The target is an AraC effector-binding domain-containing protein from Mucilaginibacter.

Target sequence: MLSTPVITNYPERPYVAIEKSVKQPDIGNELPPLHGKLYQWLAAKGLSSTEPPFFRYLAYNNGELLVRVGLSTTEKLESDGEVIADAFPAGNYAELIHAGNYNGLMHAHMALESWVKDNGYREQLSPSTNGCTWGGRTEFYLNDCTELPNPADWQTKVSFLLAEH

Starting binder sequence: MKYTASITKLGDDYMDFEIKDEDGNVVLDSSHVASTMSYAEQIKDLPKLSPEERQAKAEELLKKFLAMYEEIKSR

Backbone model:
Amino acid sequence: MLSTPVITNYPERPYVAIEKSVKQPDIGNELPPLHGKLYQWLAAKGLSSTEPPFFRYLAYNNGELLVRVGLSTTEKLESDGEVIADAFPAGNYAELIHAGNYNGLMHAHMALESWVKDNGYREQLSPSTNGCTWGGRTEFYLNDCTELPNPADWQTKVSFLLAEH
Amino acid sequence: MKYTASITKLGDDYMDFEIKDEDGNVVLDSSHVASTMSYAEQIKDLPKLSPEERQAKAEELLKKFLAMYEEIKSR
Repeated sequence: MLSTPVITNYPERPYVAIEKSVKQPDIGNELPPLHGKLYQWLAAKGLSSTEPPFFRYLAYNNGELLVRVGLSTTEKLESDGEVIADAFPAGNYAELIHAGNYNGLMHAHMALESWVKDNGYREQLSPSTNGCTWGGRTEFYLNDCTELPNPADWQTKVSFLLAEH
Repeated sequence: MKYTASITKLGDDYMDFEIKDEDGNVVLDSSHVASTMSYAEQIKDLPKLSPEERQAKAEELLKKFLAMYEEIKSR
């Protein structure tokens, strides 16, 4: 199930992340454990994150993705070793909520991209020879799927950074 | 409108494809859906297949992805 897409204006939103280049088949094995590392890193600093964890996709090239596995923070921190402190850019985002198993997220991305184009908006997306770069496409995992055993109850927000003009 | 899809690259562990409209414009590039865990799940078995099996699987997936796009555009 997909919500009706909306345009939301956001201020700059701080986060911490681990950035990794992964082959597409390896995402499910390599990326989710990195949230655990980030929660531990925050806890060691006496901090926590109560906002949904996310994957922020930045680039695709020949079957490899550049992904930031991240947690939102209330204030901008400093980078430390493999942990990057950064922020989502201020601007307009096209967003929808997908309800259901993660196997429906491809449909959610296609639908949001089509809606953006059909309504006269432009995503921050730059084609390249073997892929593209995005200003940022983000999946926010709104539910802890370990606490909701039925995949039909899972919610994911899909968020695309738009271009101005 | 009628859309066509084609495989543009097939590697050992990934596939690239495009969907074109009747005028030949690319309306979907596979890089635009690469940004999902769902797509990764669809292709995760490609590295496990022989080259012949991989080609057949990629063609099966292409038909599925085209049908998905056509459903979105029919709404």

Every structure and binding outcome here is a computed prediction, with no experimental measurement behind it.

In the binder's second helix, E71 grazes target H107, while K73 hydrogen-bonds to target S114 and forms a salt bridge with D118. Is the E71Y/K73N variant a better binder than the incumbent, the best design so far?

Prediction: No, it is poorer. Y71 still only grazes H107, and N73 keeps the S114 bond but loses D118. That loss may outweigh the contacts gained elsewhere, though the two mutations cannot be separated.

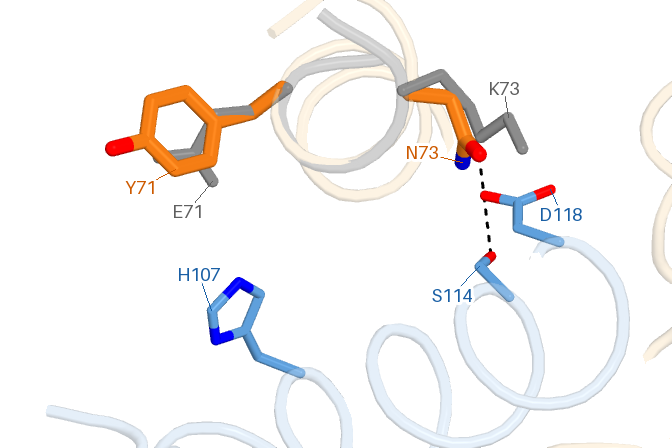
Binder mutations K73N and E71Y beside target H107, S114 and D118, with old side chains gray, new ones orange and target residues blue. Here and below, any dashes link polar atoms that lie close in one sampled model; the text counts only contacts that most of the models share.

Binder loop residue H32 contacts target E113, L125 and R137, and I72 in the second helix packs against target H107, M110 and A111. Does H32I/I72N enhance binding?

Prediction: No, it reduces binding. I32 loses L125 and the hydrogen bond to E113. N72 leaves M110 and bonds to S114, which binder K73 releases. Lost nonpolar packing at either site could be responsible.

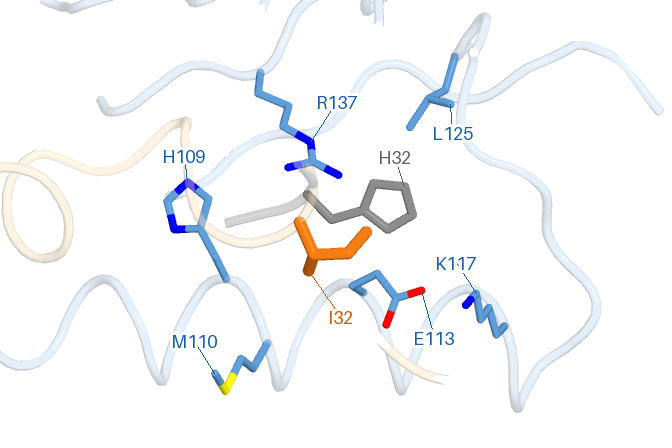
H32I among target residues including E113, L125 and R137.

Binder L46, in the first helix, has no steady target contact, while F65 in the second rests on target M106. What does L46F/F65Y do to affinity?

Prediction: It raises it, and this variant becomes the incumbent. Y65 covers both M106 and M110, and binder F17 also reaches M106, while F46 makes no steady contact. Fuller coverage of the methionines may help, but neither mutation can take sole credit.

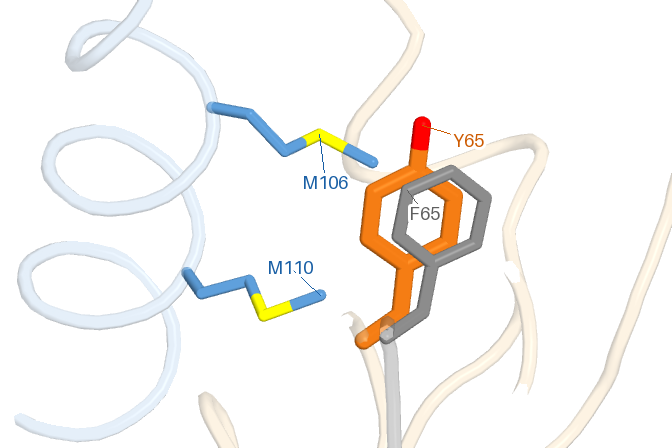
F65Y beside target M106 and M110.

D16, on the binder's second strand, hydrogen-bonds to and packs against target Y60, while E71 skims target H107. Does D16A/E71G make a better binder?

Prediction: No, a poorer one. Neither new residue holds a target contact. Alanine cannot replace the side-chain bond to Y60, and glycine tends to destabilize helices, so either could contribute.

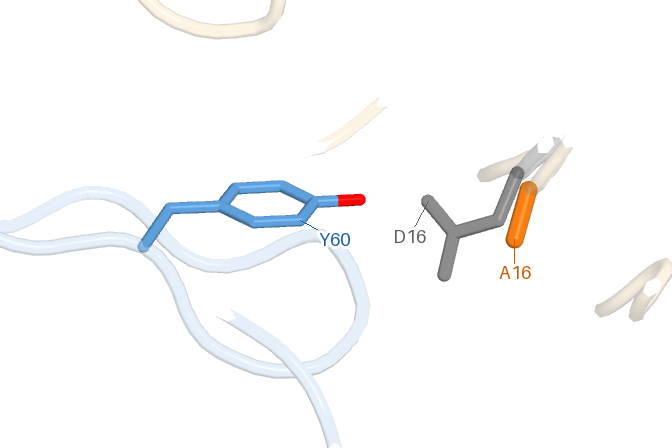
D16A beside target Y60.

Binder loop residue Y14 lies against target N62 and G63, hydrogen-bonding to N62, and K73 pairs with target D118. Is binding enhanced by Y14T/K73S?

Prediction: No, it is reduced. T14 retains only G63, and S73 has no lasting contact. Both shorter side chains seem unable to reach their former partners.

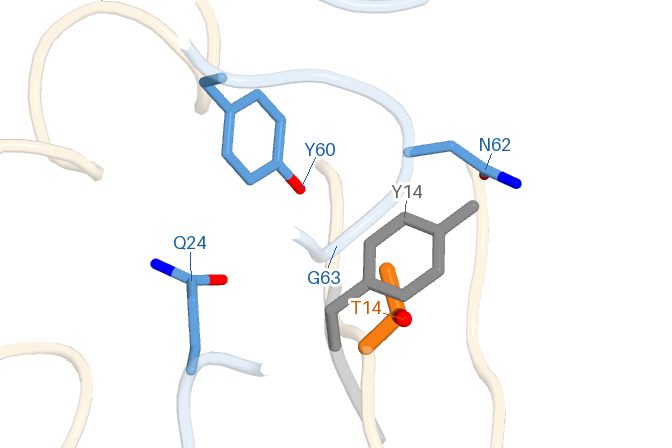
Y14T near target Y60, N62 and G63.

Y39, in the binder's first helix, packs against target Q24 and M106. How does Y39N affect affinity?

Prediction: Affinity rises, and Y39N is carried forward. N39 only brushes those two residues, and binder F17 and M68 lose contact with M106 and M110, respectively. The contacts do not explain the gain, though it suggests that a large ring is unnecessary here.

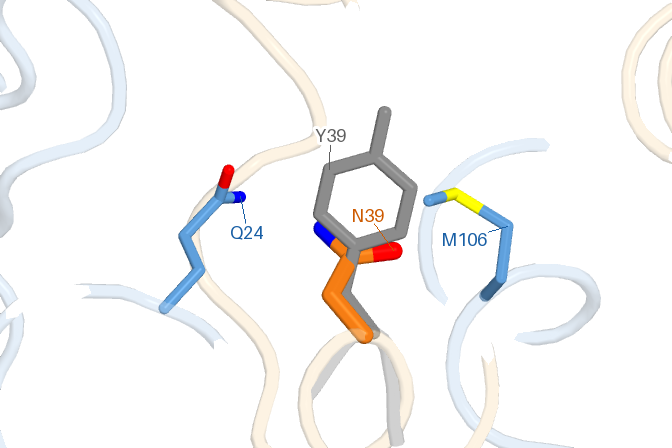
Y39N beside target Q24 and M106.

Binder G11 sits in a loop without steady target contact, and Q42 in the first helix grazes target N103. Is G11S/Q42L a better binder than the incumbent?

Prediction: Yes, it is better, and both mutations are kept. L42 packs against N103, while S11 makes no steady contact. Nearby, binder S38 gains a hydrogen bond to the backbone of target L105, and N39 gains one to Q24. Leucine may seat this helix more snugly, although an effect of S11 cannot be excluded.

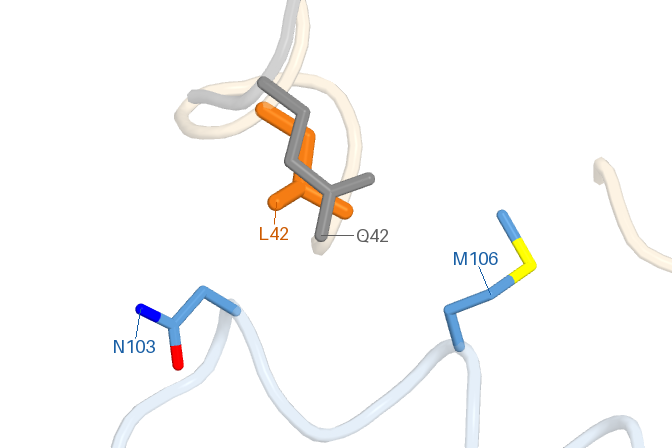
Q42L beside target N103 and M106.

In the binder's first helix, A40 packs against target I27, and in the second, E71 now hydrogen-bonds to target H107. Does A40V/E71A enhance binding?

Prediction: No, it weakens binding. Both positions lose their contacts, and the recent gains at binder S38, N39 and L42 disappear. Branched valine may shift the first helix, but the missing H107 bond could matter too.

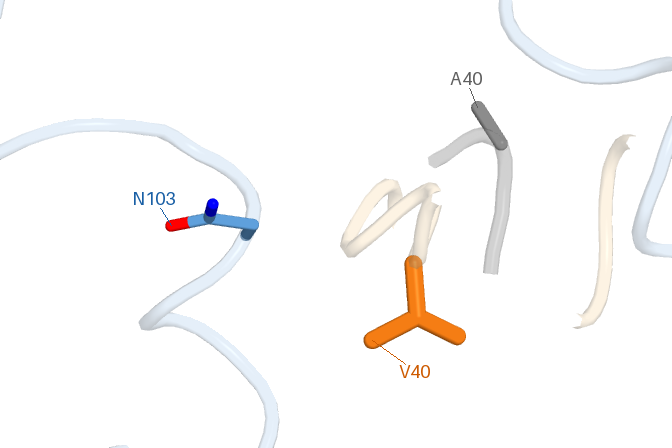
A40V with target N103, the old binder laid onto the new pose.

Binder E41, in the first helix, rests against target N103. What does E41D do to affinity?

Prediction: It lowers it. D41 has no steady contact, and binder D13, D16 and V33 each lose some packing, although H32 gains target E113. The charge is unchanged, so aspartate's shorter reach or weaker helix preference is the likelier cause.

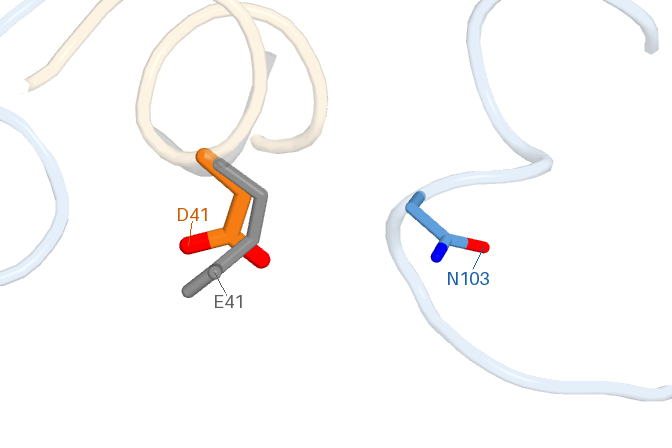
E41D beside target N103.

K73, in the binder's second helix, hydrogen-bonds to target S114 and forms a salt bridge with D118. Is the K73Y version a better binder?

Prediction: No, the two are on par, and K73 stays. Y73 hydrogen-bonds to and packs against both partners. A positive charge thus appears dispensable if the side chain still engages D118, which asparagine and serine did not.

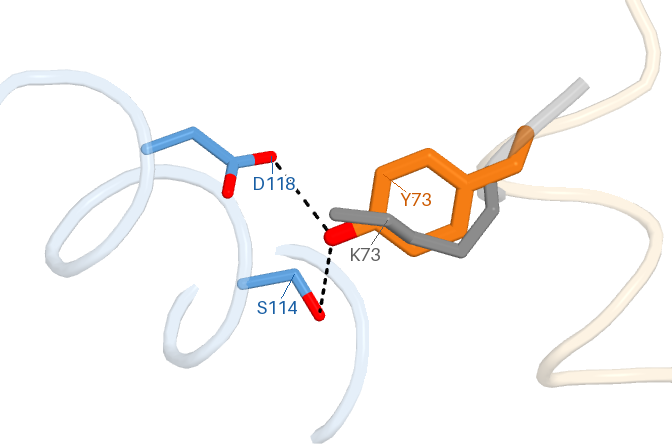
K73Y beside target S114 and D118.

Binder loop residue V33 nestles against target M106, H109 and M110. Does V33A improve binding?

Prediction: No, binding is reduced. A33 only grazes M106, E113 and R137, and binder L42 loses target N103. Removing two methyl groups probably leaves this largely nonpolar patch underfilled.

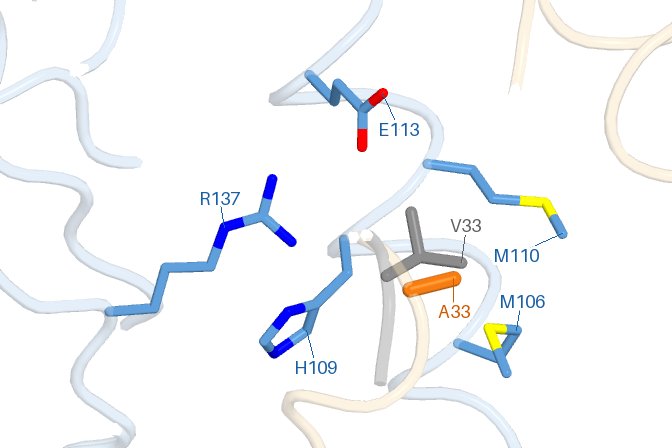
V33A among target M106, H109, M110, E113 and R137.

Y65, in the binder's second helix, covers target M106 and M110. What happens to affinity with Y65D?

Prediction: It falls sharply. D65 hardly reaches either methionine, binder F17 loses M110, and binder S38 and N39 each lose a hydrogen bond. A short, charged side chain is probably a poor substitute for a ring on this greasy surface.

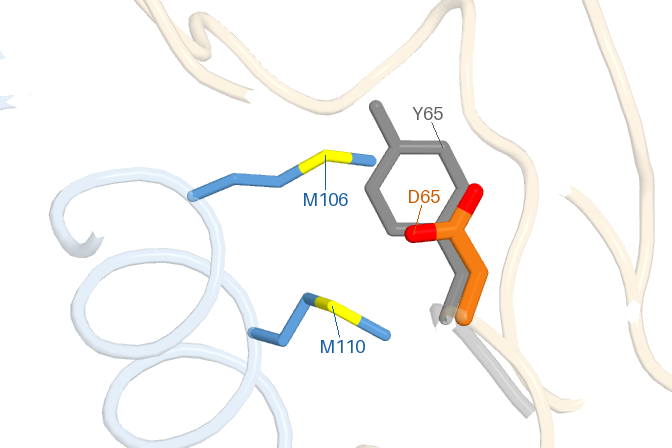
Y65D beside target M106 and M110.

Binder H32 packs against target L125 and C132, with a backbone hydrogen bond to R137, while Y65 lies on the two target methionines. Does H32Q/Y65F give a better binder?

Prediction: No, a poorer one. Q32 keeps the backbone bond but trades L125 and C132 for packing and a hydrogen bond with E113. F65 still covers both methionines. This points toward the lost histidine packing, though the tyrosine hydroxyl may also count.

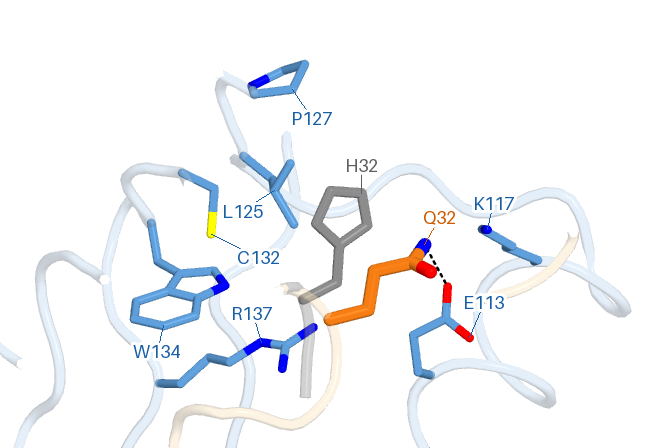
H32Q among target residues including E113, L125, C132 and R137.

M37, in the binder's first helix, packs against target F55, Y102 and Y141, and its backbone hydrogen-bonds to Y57 and E139. H32 lies against target L125 and C132. Does H32Q/M37K enhance binding?

Prediction: No, it greatly reduces binding. The complex cannot be modelled reliably, so the new contacts are unknown. H32Q did less harm in the previous variant, which casts suspicion on burying lysine's charge among aromatic rings, but M37K is not tested alone.

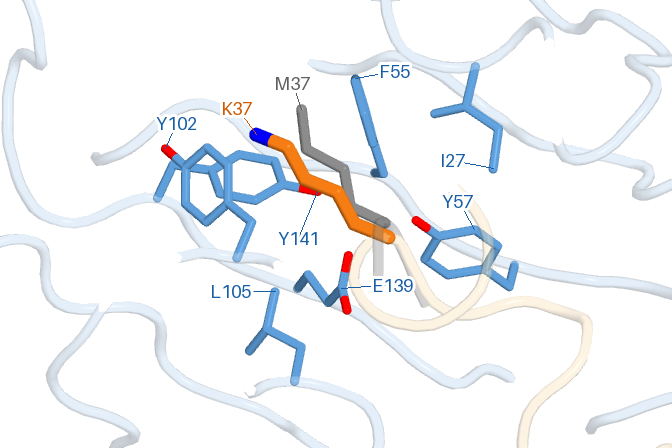
M37K near target F55, Y102 and Y141, the variant laid onto the earlier design's pose.

Binder M37 occupies the aromatic pocket formed by target F55, Y102 and Y141. What does M37L do to affinity?

Prediction: Nothing meaningful, and M37 stays. L37 keeps Y102, Y141 and both backbone bonds, exchanging F55 for I27. The pocket seems to accept another nonpolar side chain of similar size.

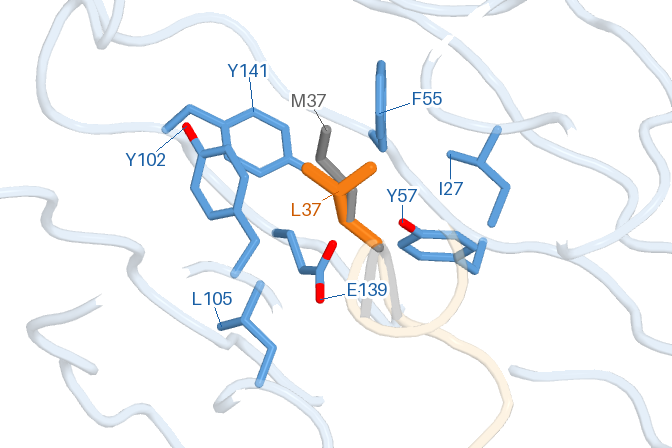
M37L among target residues including I27, F55, Y102 and Y141.

M68, in the binder's second helix, packs against target H107 and M110. Is the M68V version a better binder than the incumbent?

Prediction: No, they are about equal, and M68 stays. V68 keeps both contacts. Binder F17 and Y65 lose M110 while Y69 picks it up, so neighboring side chains may compensate for the smaller residue.

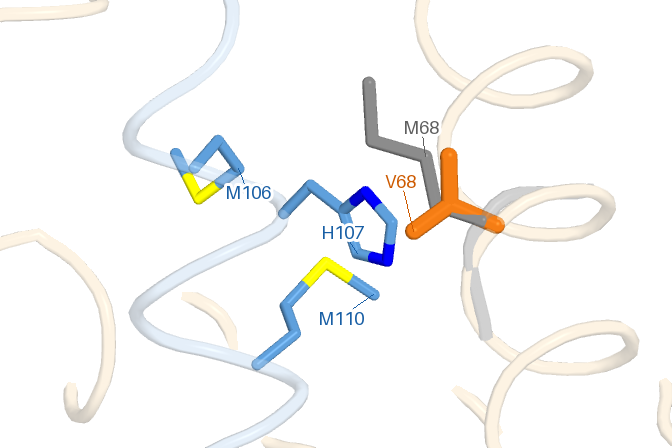
M68V beside target M106, H107 and M110.

The best design overall carries G11S, Y39N, Q42L, L46F and F65Y. It is predicted to bind far better than the starting binder, and its interface is modelled with confidence.

Final binder sequence: MKYTASITKLSDDYMDFEIKDEDGNVVLDSSHVASTMSNAELIKDFPKLSPEERQAKAEELLKKYLAMYEEIKSR

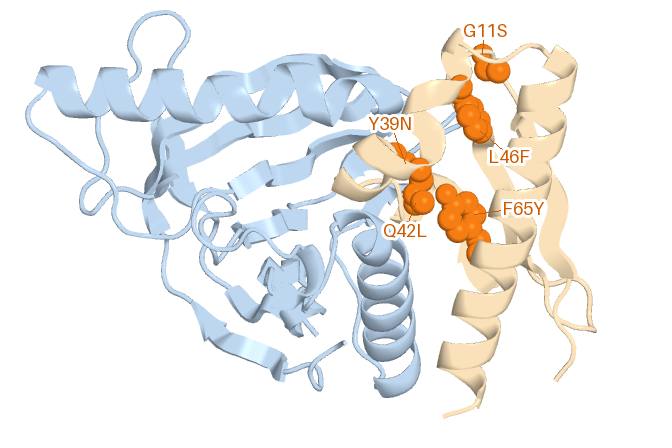
The whole final complex, with the target pale blue, the binder pale orange and side chains that differ from the start as orange spheres.

The predictions favor nonpolar coverage of target M106 and M110. This comes from valine at binder position 33 and an aromatic ring at 65, supported by F17, L28, I72 and methionine or valine at 68. They also favor methionine or leucine at binder position 37, in the target's aromatic pocket.

Around target N103, the favored arrangement has binder S38 bonding to the target backbone, with glutamate at 41 and leucine at 42 packing alongside. Asparagine is preferred to tyrosine at binder position 39. Evidence from paired mutations supports keeping binder H32 against target L125 and C132, Y14 against N62, D16 against Y60, A40 against I27 and E71 near H107. Binder position 73 appears to need a long side chain, such as lysine or tyrosine, that reaches target S114 and D118.

The clearest things to avoid, as modelled, are aspartate at binder position 65 and, less certainly, lysine at 37, both of which put charge against a hydrophobic surface. Shortening V33 or E41 is also disfavored.